Engineer: The target is a TIGR03757 family integrating conjugative element protein from Gammaproteobacteria.

Target sequence: MSETITPIKSYHLTLLALLGVFMHLVSYAETFIFTDQAHPMINTGKYPVYYLDAPTQFESQLSEGLPNDPLDAKQRALQRIQNNEIQQQLLTSYLPVVKAWQLGVTKVPAVVKDQCVVYGQPDVQKALQQIADYQQGNQ

Starting minibinder: MSEEEELEEEYEKAKRELAKLNVKTLREYASGNVSDDEIRKQQKEIMGLMIKIIDLAEKLNKRYALVVPVDFFPDLFQ

Predicted complex (target, then binder):
């Protein structure tokens, strides 16, 4: 008579379900990379990088080409913000911040996968290996 | 506190409020529980803040329209 080994303990699934808001916000098997300009990442592969300073980057791009005179710059900026596309781009520049909030990310750099997060490792492949090692040890 | 220091403080405060309002608006859009009237109200508040920031930037001799603090991440989560 052979015994079957349960691959996932039910109390681990129940615990994750009780953390349902956070579990609901984290997509299983997806990898998320969060950073800013002060923390360059390497070996990101094809994963998108979410920049938490994206609003600052957008504002800098919006300010390019403004005249040096402050009154002229003010008038041009007021004209630019009336453009619906500019308004939409500013709003959507906050999407990385909202996504980090949904995942419980509190600092950068961060690599998130499978409800695990690694902070402070700018090499994404090393961070992913750290997650994989942790998951093997907790089976 | 000098008048320039007061204007700089108001400028930084307005930028933080704009960031918080943009985050709030995106979270509420994602939830789907926001009426068209509330969305329109939020858009008017965002426009008002942008105008205020641009006006303050001119008074402070700044060359650009909007500046968002790089380190606002922890504050936006409360």
């Amino acid at each position: 008579m052979s015994e079957t080994i349960t691959p996932i303990k039910s109390y681990h699934l129940t615990l994750l379900a009780l953390l349902g808001v956070f579990m609901h916000l984290v997509s299983y098997a997806e990898t998320f990379i969060f950073t800013d300009q002060a923390h360059p990442m390497i070996n990101t592969g094809k994963y998108p990088v979410y920049y938490l300073d994206a609003p600052t980057q957008f504002e800098s791009q919006l300010s390019e080409g403004l005249p040096n005179d402050p009154l002229d710059a003010k008038q041009r900026a007021l004209q630019r913000i009336q453009n619906n596309e500019i308004q939409q781009q500013l709003l959507t520049s906050y999407l990385p911040v909202v996504k980090a909030w949904q995942l419980g990310v509190t600092k950068v750099p961060a690599v998130v996968k499978d409800q695990c997060v690694v902070y402070g490792q700018p090499d994404v492949q090393k961070a992913l290996q750290q997650i994989a090692d942790y998951q093997q040890g907790n089976q | 506190m000098s008048e320039e220091e007061e204007l700089e403080e108001e400028y930084e405060k307005a930028k933080r409020e704009l960031a918080k309002l943009n985050v709030k608006t995106l979270r509420e859009y994602a939830s789907g529980n926001v009426s068209d009237d509330e969305i329109r109200k939020q858009q008017k508040e965002i426009m008002g803040l942008m105008i205020k920031i641009i006006d303050l930037a001119e008074k402070l001799n700044k060359r650009y329209a909007l500046v968002v603090p790089v380190d606002f991440f922890p504050d936006l989560f409360q």

Analyst: All structures and binding outcomes here are computed predictions, and none comes from an assay.

Engineer: What does p.Ile51Thr/p.Val70Arg do to the binder? Ile51 rests against the target's Leu78, while Val70 only grazes its Asp53 and Thr56.

Analyst: Predicted affinity is essentially unchanged, so the starting design remains the template. Thr51 still reaches Leu78, and Arg70 finds no lasting partner despite the nearby aspartate.

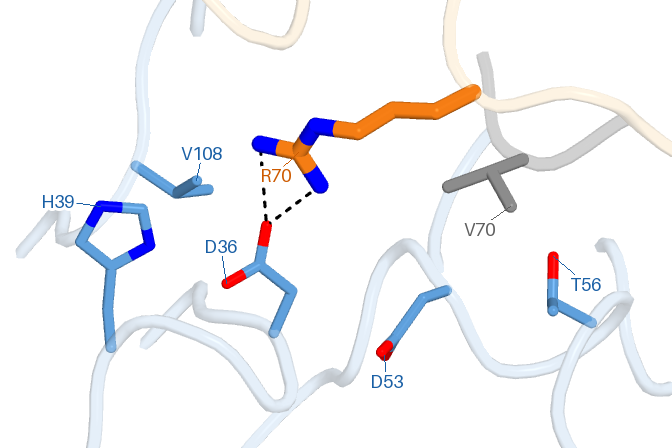
The binder's p.Val70Arg near target Asp53 and Thr56, with the old side chain gray, the new one orange and target residues blue. Throughout, dashed lines are the polar contacts of just the one model drawn; a bond that most other predictions lack is treated as absent in the text.

Engineer: And p.Met47Leu/p.Val67Ala? Met47, in the binder's second helix, meets target Ile81 and Gln87, and Val67, in the following loop, meets target Glu59.

Analyst: The pair is predicted to improve binding and becomes the template. Leu47 keeps Ile81, while Ala67 now lies against target Pro55. A methyl group may suit that nonpolar ring, and leucine has less flexibility to lose than methionine, but their contributions can't be separated.

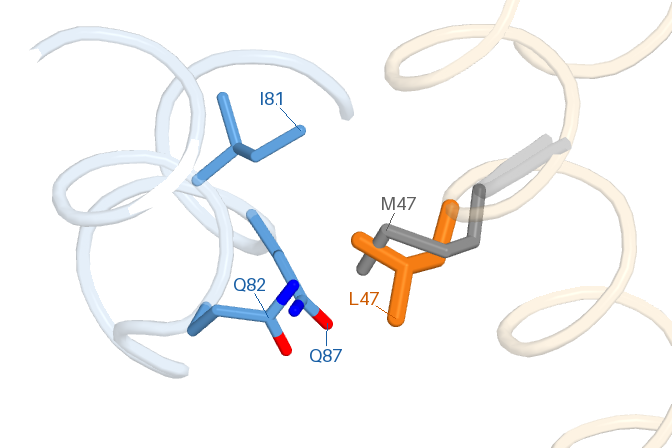
The binder's p.Met47Leu beside target Ile81, Gln82 and Gln87.

Engineer: What about p.Asn22Ile/p.Ile51Thr? Asn22, in the binder's first helix, touches target Leu91 and Tyr94, and Ile51 touches target Leu78.

Analyst: Predicted affinity increases, and both mutations are carried forward. Ile22 keeps both neighbours and adds target Leu90, while Thr51 holds on to Leu78. Replacing a polar amide in a hydrophobic patch is the likelier cause, since Thr51 also appears in the earlier neutral variant, though neither mutation is isolated.

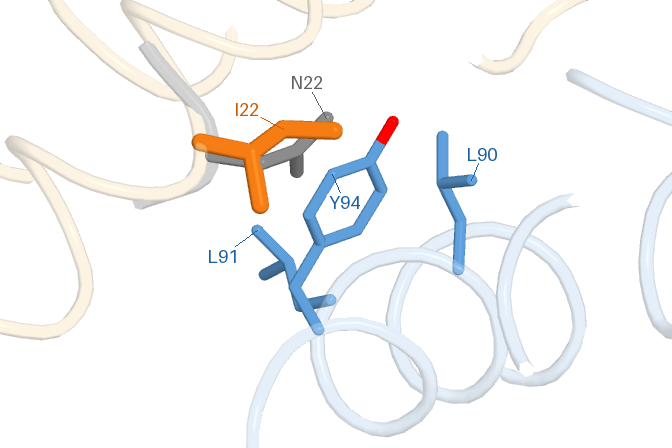
The binder's p.Asn22Ile beside target Leu90, Leu91 and Tyr94.

Engineer: How does p.Tyr29Arg/p.Ser31Glu/p.Tyr64Leu/p.Phe73Tyr fare? Binder Tyr29 and Ser31 have no stable contacts. Tyr64 makes a backbone hydrogen bond with target Ser63 and touches the target's Leu66, Ala73, Lys74 and Ala77. Phe73 meets target Leu52, Val97 and Thr106.

Analyst: This variant is superior by the score and takes over as the template. Tyr73 stays against Leu52 and Val97 and adds a hydrogen bond to the Leu52 backbone, plausibly through its hydroxyl. Arg29 brushes target Gln88 and Leu91, and Glu31 stays clear. Leu64 trades all of the tyrosine's contacts for target Leu62. The new bond may help, but no single mutation can take the credit.

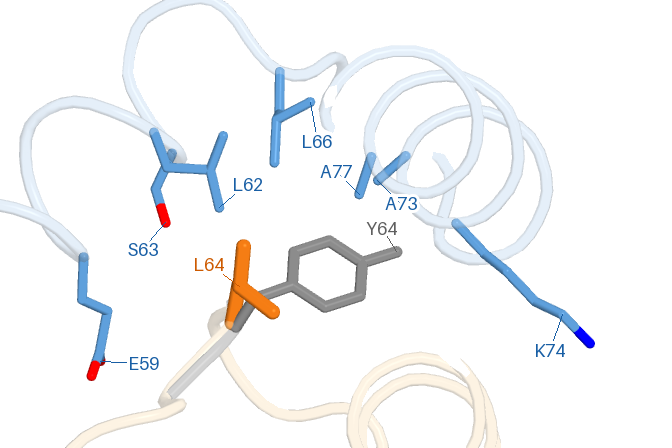
The binder's p.Tyr64Leu with target residues including Leu62, Ser63, Lys74 and Ala77.

Engineer: Does p.Glu3Lys matter? The binder's Glu3 sits away from the target.

Analyst: Predicted binding stays about level, and the template is unchanged. Lys3 is also out of reach, so the reversed charge probably has little to act on.

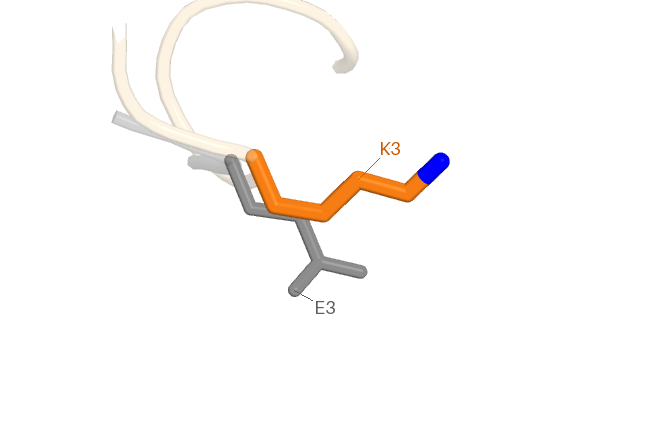
The binder's p.Glu3Lys, with no target residue close enough to draw.

Engineer: Consider p.Gln43His/p.Ile54Met/p.Ala65Tyr/p.Leu66Asn. Binder Gln43 skims target Asn84, Gln87 and Gln88. Ile54 nestles among target Lys74, Ala77, Leu78 and Ile81, and Ala65 and Leu66 each make a backbone hydrogen bond with target Glu59.

Analyst: The set is predicted to impair binding severely and is dropped. His43 gains hydrogen bonds to Gln87, and Tyr65 lies against target Glu59 and Leu62. However, both backbone bonds to Glu59 disappear, and Met54 loses Lys74. A loosened loop may outweigh the gains.

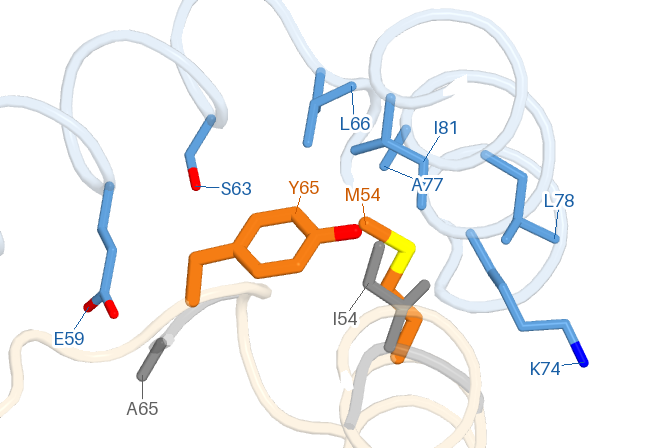
The binder's p.Ile54Met/p.Ala65Tyr with target residues including Glu59, Lys74, Ala77, Leu78 and Ile81.

Engineer: What happens with p.Ala19Trp/p.Leu26Phe? Binder Ala19 faces target Tyr94, and Leu26 sits among target Leu91, Tyr94, Leu95 and Val98.

Analyst: Predicted affinity decreases, so the template stays. Phe26 keeps the same partners, and Trp19 extends to target Val97, Val98 and Trp101. But the binder shifts, gaining some contacts while its Ile22 leaves target Leu90 and its Arg27 leaves Trp101. The two rings may be too bulky for the original fit.

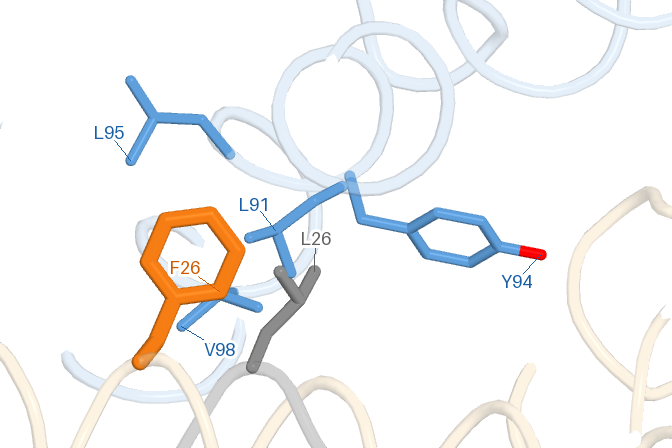
The binder's p.Leu26Phe among target Leu91, Tyr94, Leu95 and Val98.

Engineer: And p.Gln43Val/p.Asp55His/p.Val68Ala/p.Tyr73His? Binder Gln43 is lightly in touch around target Gln87, and Val68 with target Thr56 and Tyr94. Asp55 forms a salt bridge with target Lys74, and Tyr73 holds target Leu52 and Val97.

Analyst: These mutations are predicted to weaken binding and aren't kept. His55 loses the salt bridge, as expected without a negative charge, and the shorter, more polar His73 loses its hold altogether. Val43 and Ala68 remain marginal, so the first two losses are the likelier causes.

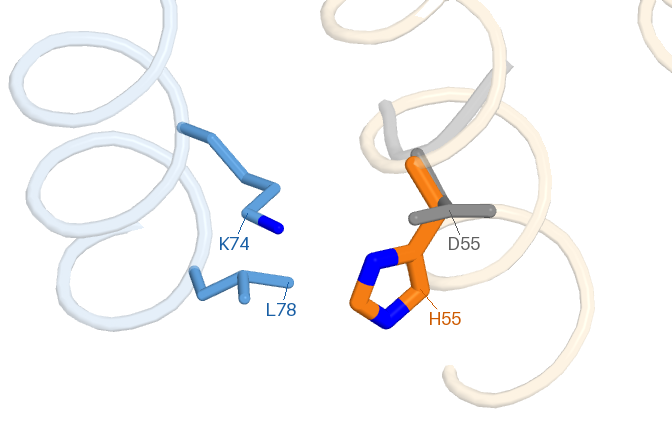
The binder's p.Asp55His beside target Lys74 and Leu78.

Engineer: What of p.Val70Met alone? In the current template, Val70 of the third helix touches target Leu52 and Asp53.

Analyst: It is predicted to boost binding and joins the template. Met70 has the same partners, and the binder's Leu64 gains a backbone hydrogen bond with target Ser63. A longer, flexible nonpolar chain may fit Leu52 more snugly, although the contacts don't settle the reason.

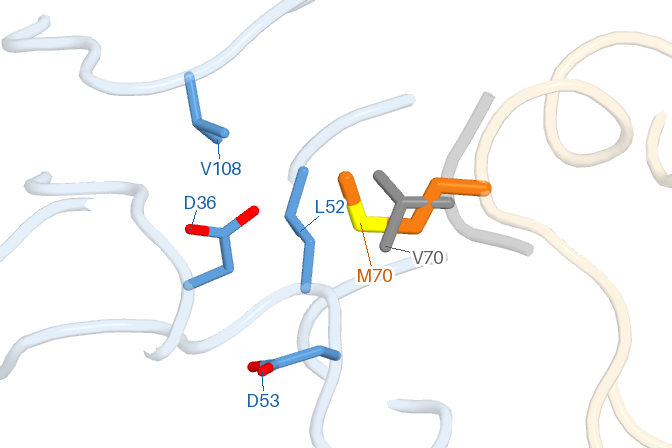
The binder's p.Val70Met near target Asp36, Leu52, Asp53 and Val108.

Engineer: How about p.Arg63Gln/p.Leu66Asn in the binder's loop? Arg63 just reaches target Ser63, and Leu66 has its backbone bond with target Glu59.

Analyst: That variant is inferior by the score, and the template stands. Gln63 only skims target Asn68, and Asn66 disengages. The binder's Ala67 also loses target Pro55 and its own backbone bond to Glu59, despite new contacts elsewhere. Both Asn66 variants lose bonds to Glu59, suggesting that leucine helps position the loop.

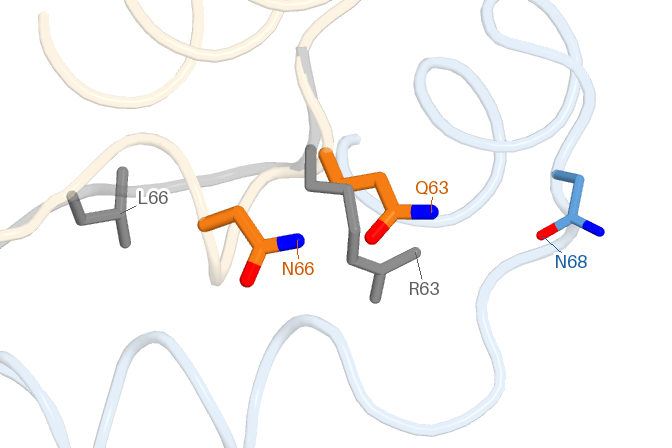
The binder's p.Arg63Gln/p.Leu66Asn near target Asn68, with the old binder laid onto the new pose.

Engineer: What does p.Glu6Lys/p.Leu21Ala/p.Ala65Glu do? Binder Glu6 and Leu21 don't engage the target, and Ala65 now has only faint contact with target Glu59.

Analyst: The trio is predicted to strengthen binding, making it the new template. Lys6 and Ala21 remain off the interface, while Glu65 lies against Glu59. Two acidic side chains would ordinarily repel, so the contacts don't explain this result well.

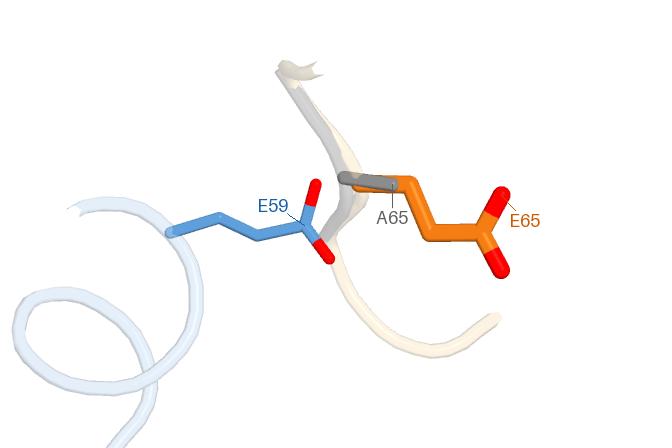
The binder's p.Ala65Glu beside target Glu59.

Engineer: And p.Tyr73Leu? The binder's Tyr73 touches target Leu52 and Val97 and hydrogen-bonds to the Leu52 backbone.

Analyst: Predicted affinity decreases sharply, so tyrosine stays. Leu73 retains only Val97, and the binder's Glu65 now has its charge close to that of target Glu59. Like histidine earlier, leucine lacks tyrosine's reach and hydroxyl, which probably explains the loss of Leu52.

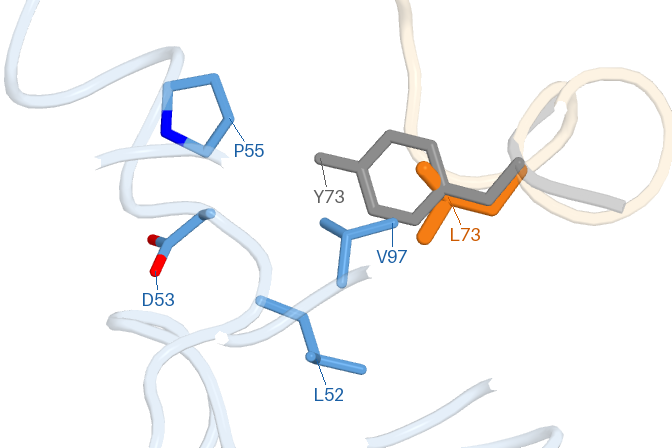
The binder's p.Tyr73Leu near target Leu52, Asp53, Pro55 and Val97.

Engineer: What about p.Phe77Leu? Phe77, near the binder's end, rests against target Val97, Val98 and Trp101.

Analyst: It is predicted to diminish binding greatly and is set aside. Leu77 keeps Val97 and Trp101, even adding a backbone hydrogen bond with the latter, but loses Val98. A broad aromatic ring probably covers this hydrophobic surface more fully.

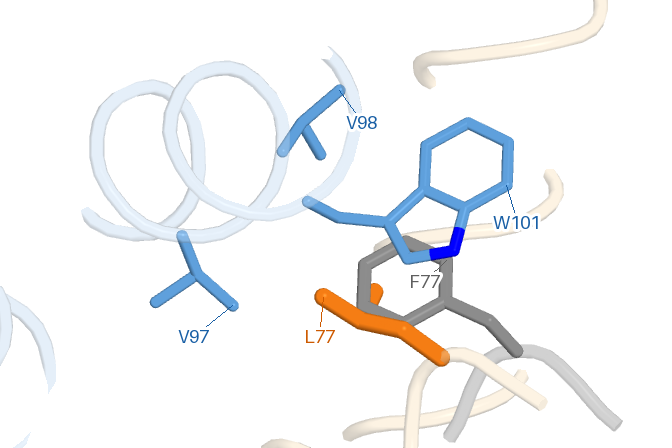
The binder's p.Phe77Leu beside target Val97, Val98 and Trp101.

Engineer: How does p.Ile46Thr/p.Leu64Phe compare? Binder Ile46 grazes target Leu90 and Leu91, and Leu64 meets target Leu62.

Analyst: The two designs are about equal by the score, so the template is retained. Thr46 stays peripheral, and Phe64 adds the target's Leu66 and Ala77, while the binder's own Leu66 loses target Phe58. Gains and losses may cancel.

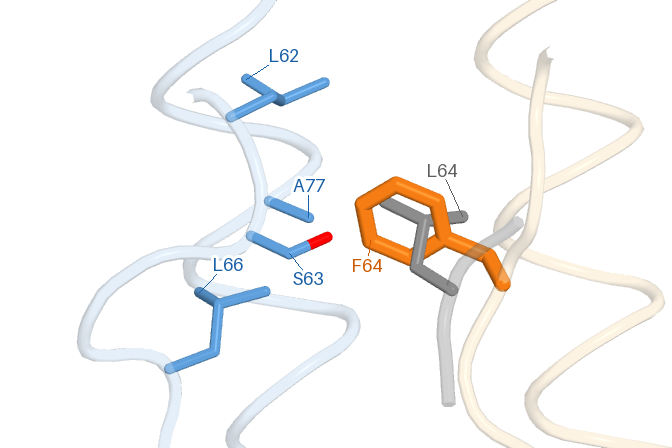
The binder's p.Leu64Phe near target Leu62, Ser63, Leu66 and Ala77.

Engineer: Take p.Leu47Phe/p.Leu66Lys/p.Phe77Leu. Binder Leu47 touches target Ile81 and Gln82, Leu66 engages target Phe58 and Glu59, and Phe77 covers target Val97, Val98 and Trp101.

Analyst: This combination is far inferior by the score and isn't adopted. Phe47 keeps its partners, but Lys66 detaches and Leu77 again misses Val98. The binder shifts, and its Tyr73 loses the hydrogen bond to target Leu52. Since p.Phe77Leu is so costly alone, it could account for much of this.

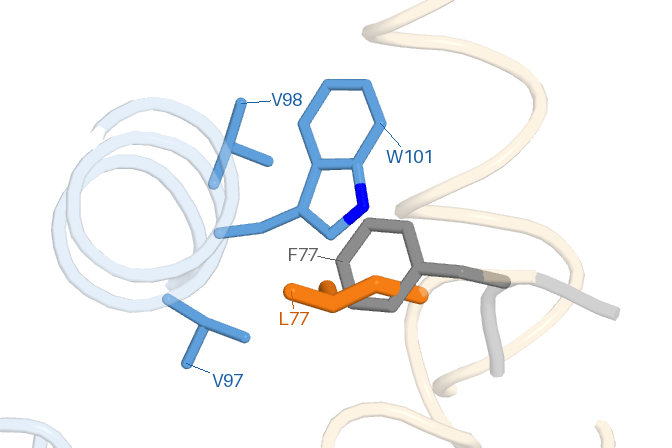
The binder's p.Phe77Leu beside target Val97, Val98 and Trp101.

Engineer: And p.Leu47Ser/p.Ile54Asp/p.Glu65Gln/p.Phe77Val? Binder Leu47 meets target Ile81 and Gln82, and Ile54 meets target Lys74, Ala77, Leu78 and Ile81. Glu65 lies by target Glu59, and Phe77 spans target Val97, Val98 and Trp101.

Analyst: Together they are predicted to weaken binding drastically, and the template holds. Ser47 trades its contacts for a hydrogen bond to target Gln87, and Gln65 hardly reaches Glu59. Asp54 keeps only Ile81, Val77 keeps only Trp101, and the salt bridge from binder Asp55 to Lys74 breaks. Shrinking hydrophobic anchors and placing a charge against a nonpolar patch probably both contribute.

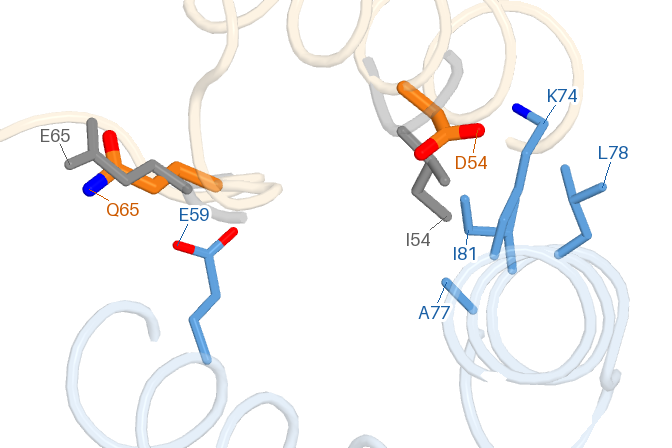
The binder's p.Ile54Asp/p.Glu65Gln with target Glu59, Lys74, Ala77, Leu78 and Ile81.

Engineer: Which design comes out best overall?

Analyst: It is the template left by p.Glu6Lys/p.Leu21Ala/p.Ala65Glu, with every earlier accepted mutation included. Its predicted binding is far stronger than the starting design's, and its interface is modelled with confidence.

Final sequence: MSEEEKLEEEYEKAKRELAKAIVKTLRERAEGNVSDDEIRKQQKEILGLMTKIIDLAEKLNKRLELAVPMDFYPDLFQ

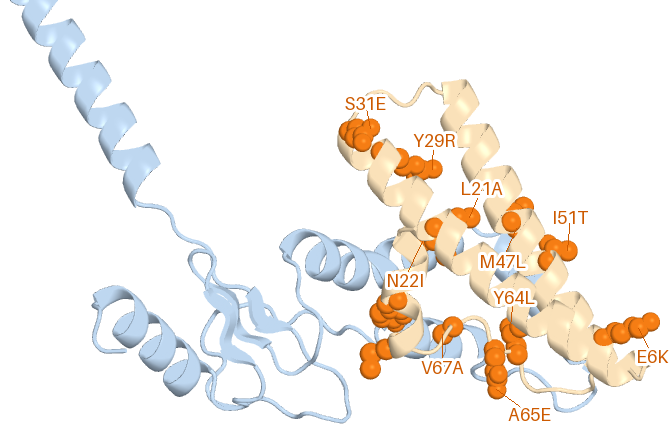
The whole final complex, with the target pale blue, the binder pale orange and side chains that differ from the start as orange spheres.

Engineer: So what does this target want from a binder?

Analyst: The predictions favor well-fitted hydrophobic side chains, supported by a few polar bonds. The clearest evidence comes from single mutations in the binder's third helix: aromatic Phe77 against target Val97, Val98 and Trp101, Tyr73 reaching the backbone of target Leu52, and Met70 beside that same leucine.

The other preferences are less certain because they come from combined mutations. In the first helix, they are a small Ala19 and aliphatic Ile22 and Leu26 around target Leu91 and Tyr94. In the second, they are nonpolar Leu47 and Ile54 against target Ile81, with acidic Asp55 facing target Lys74. In the loop, Leu66 and a small Ala67 keep backbone bonds to target Glu59.

The predictions argue against smaller side chains at binder positions 73 and 77, and more tentatively against paired bulky rings at 19 and 26, polar residues at 54 or 66, and losing the charge at 55. Extra contacts alone don't reliably raise predicted affinity, especially when they come at the expense of these anchors.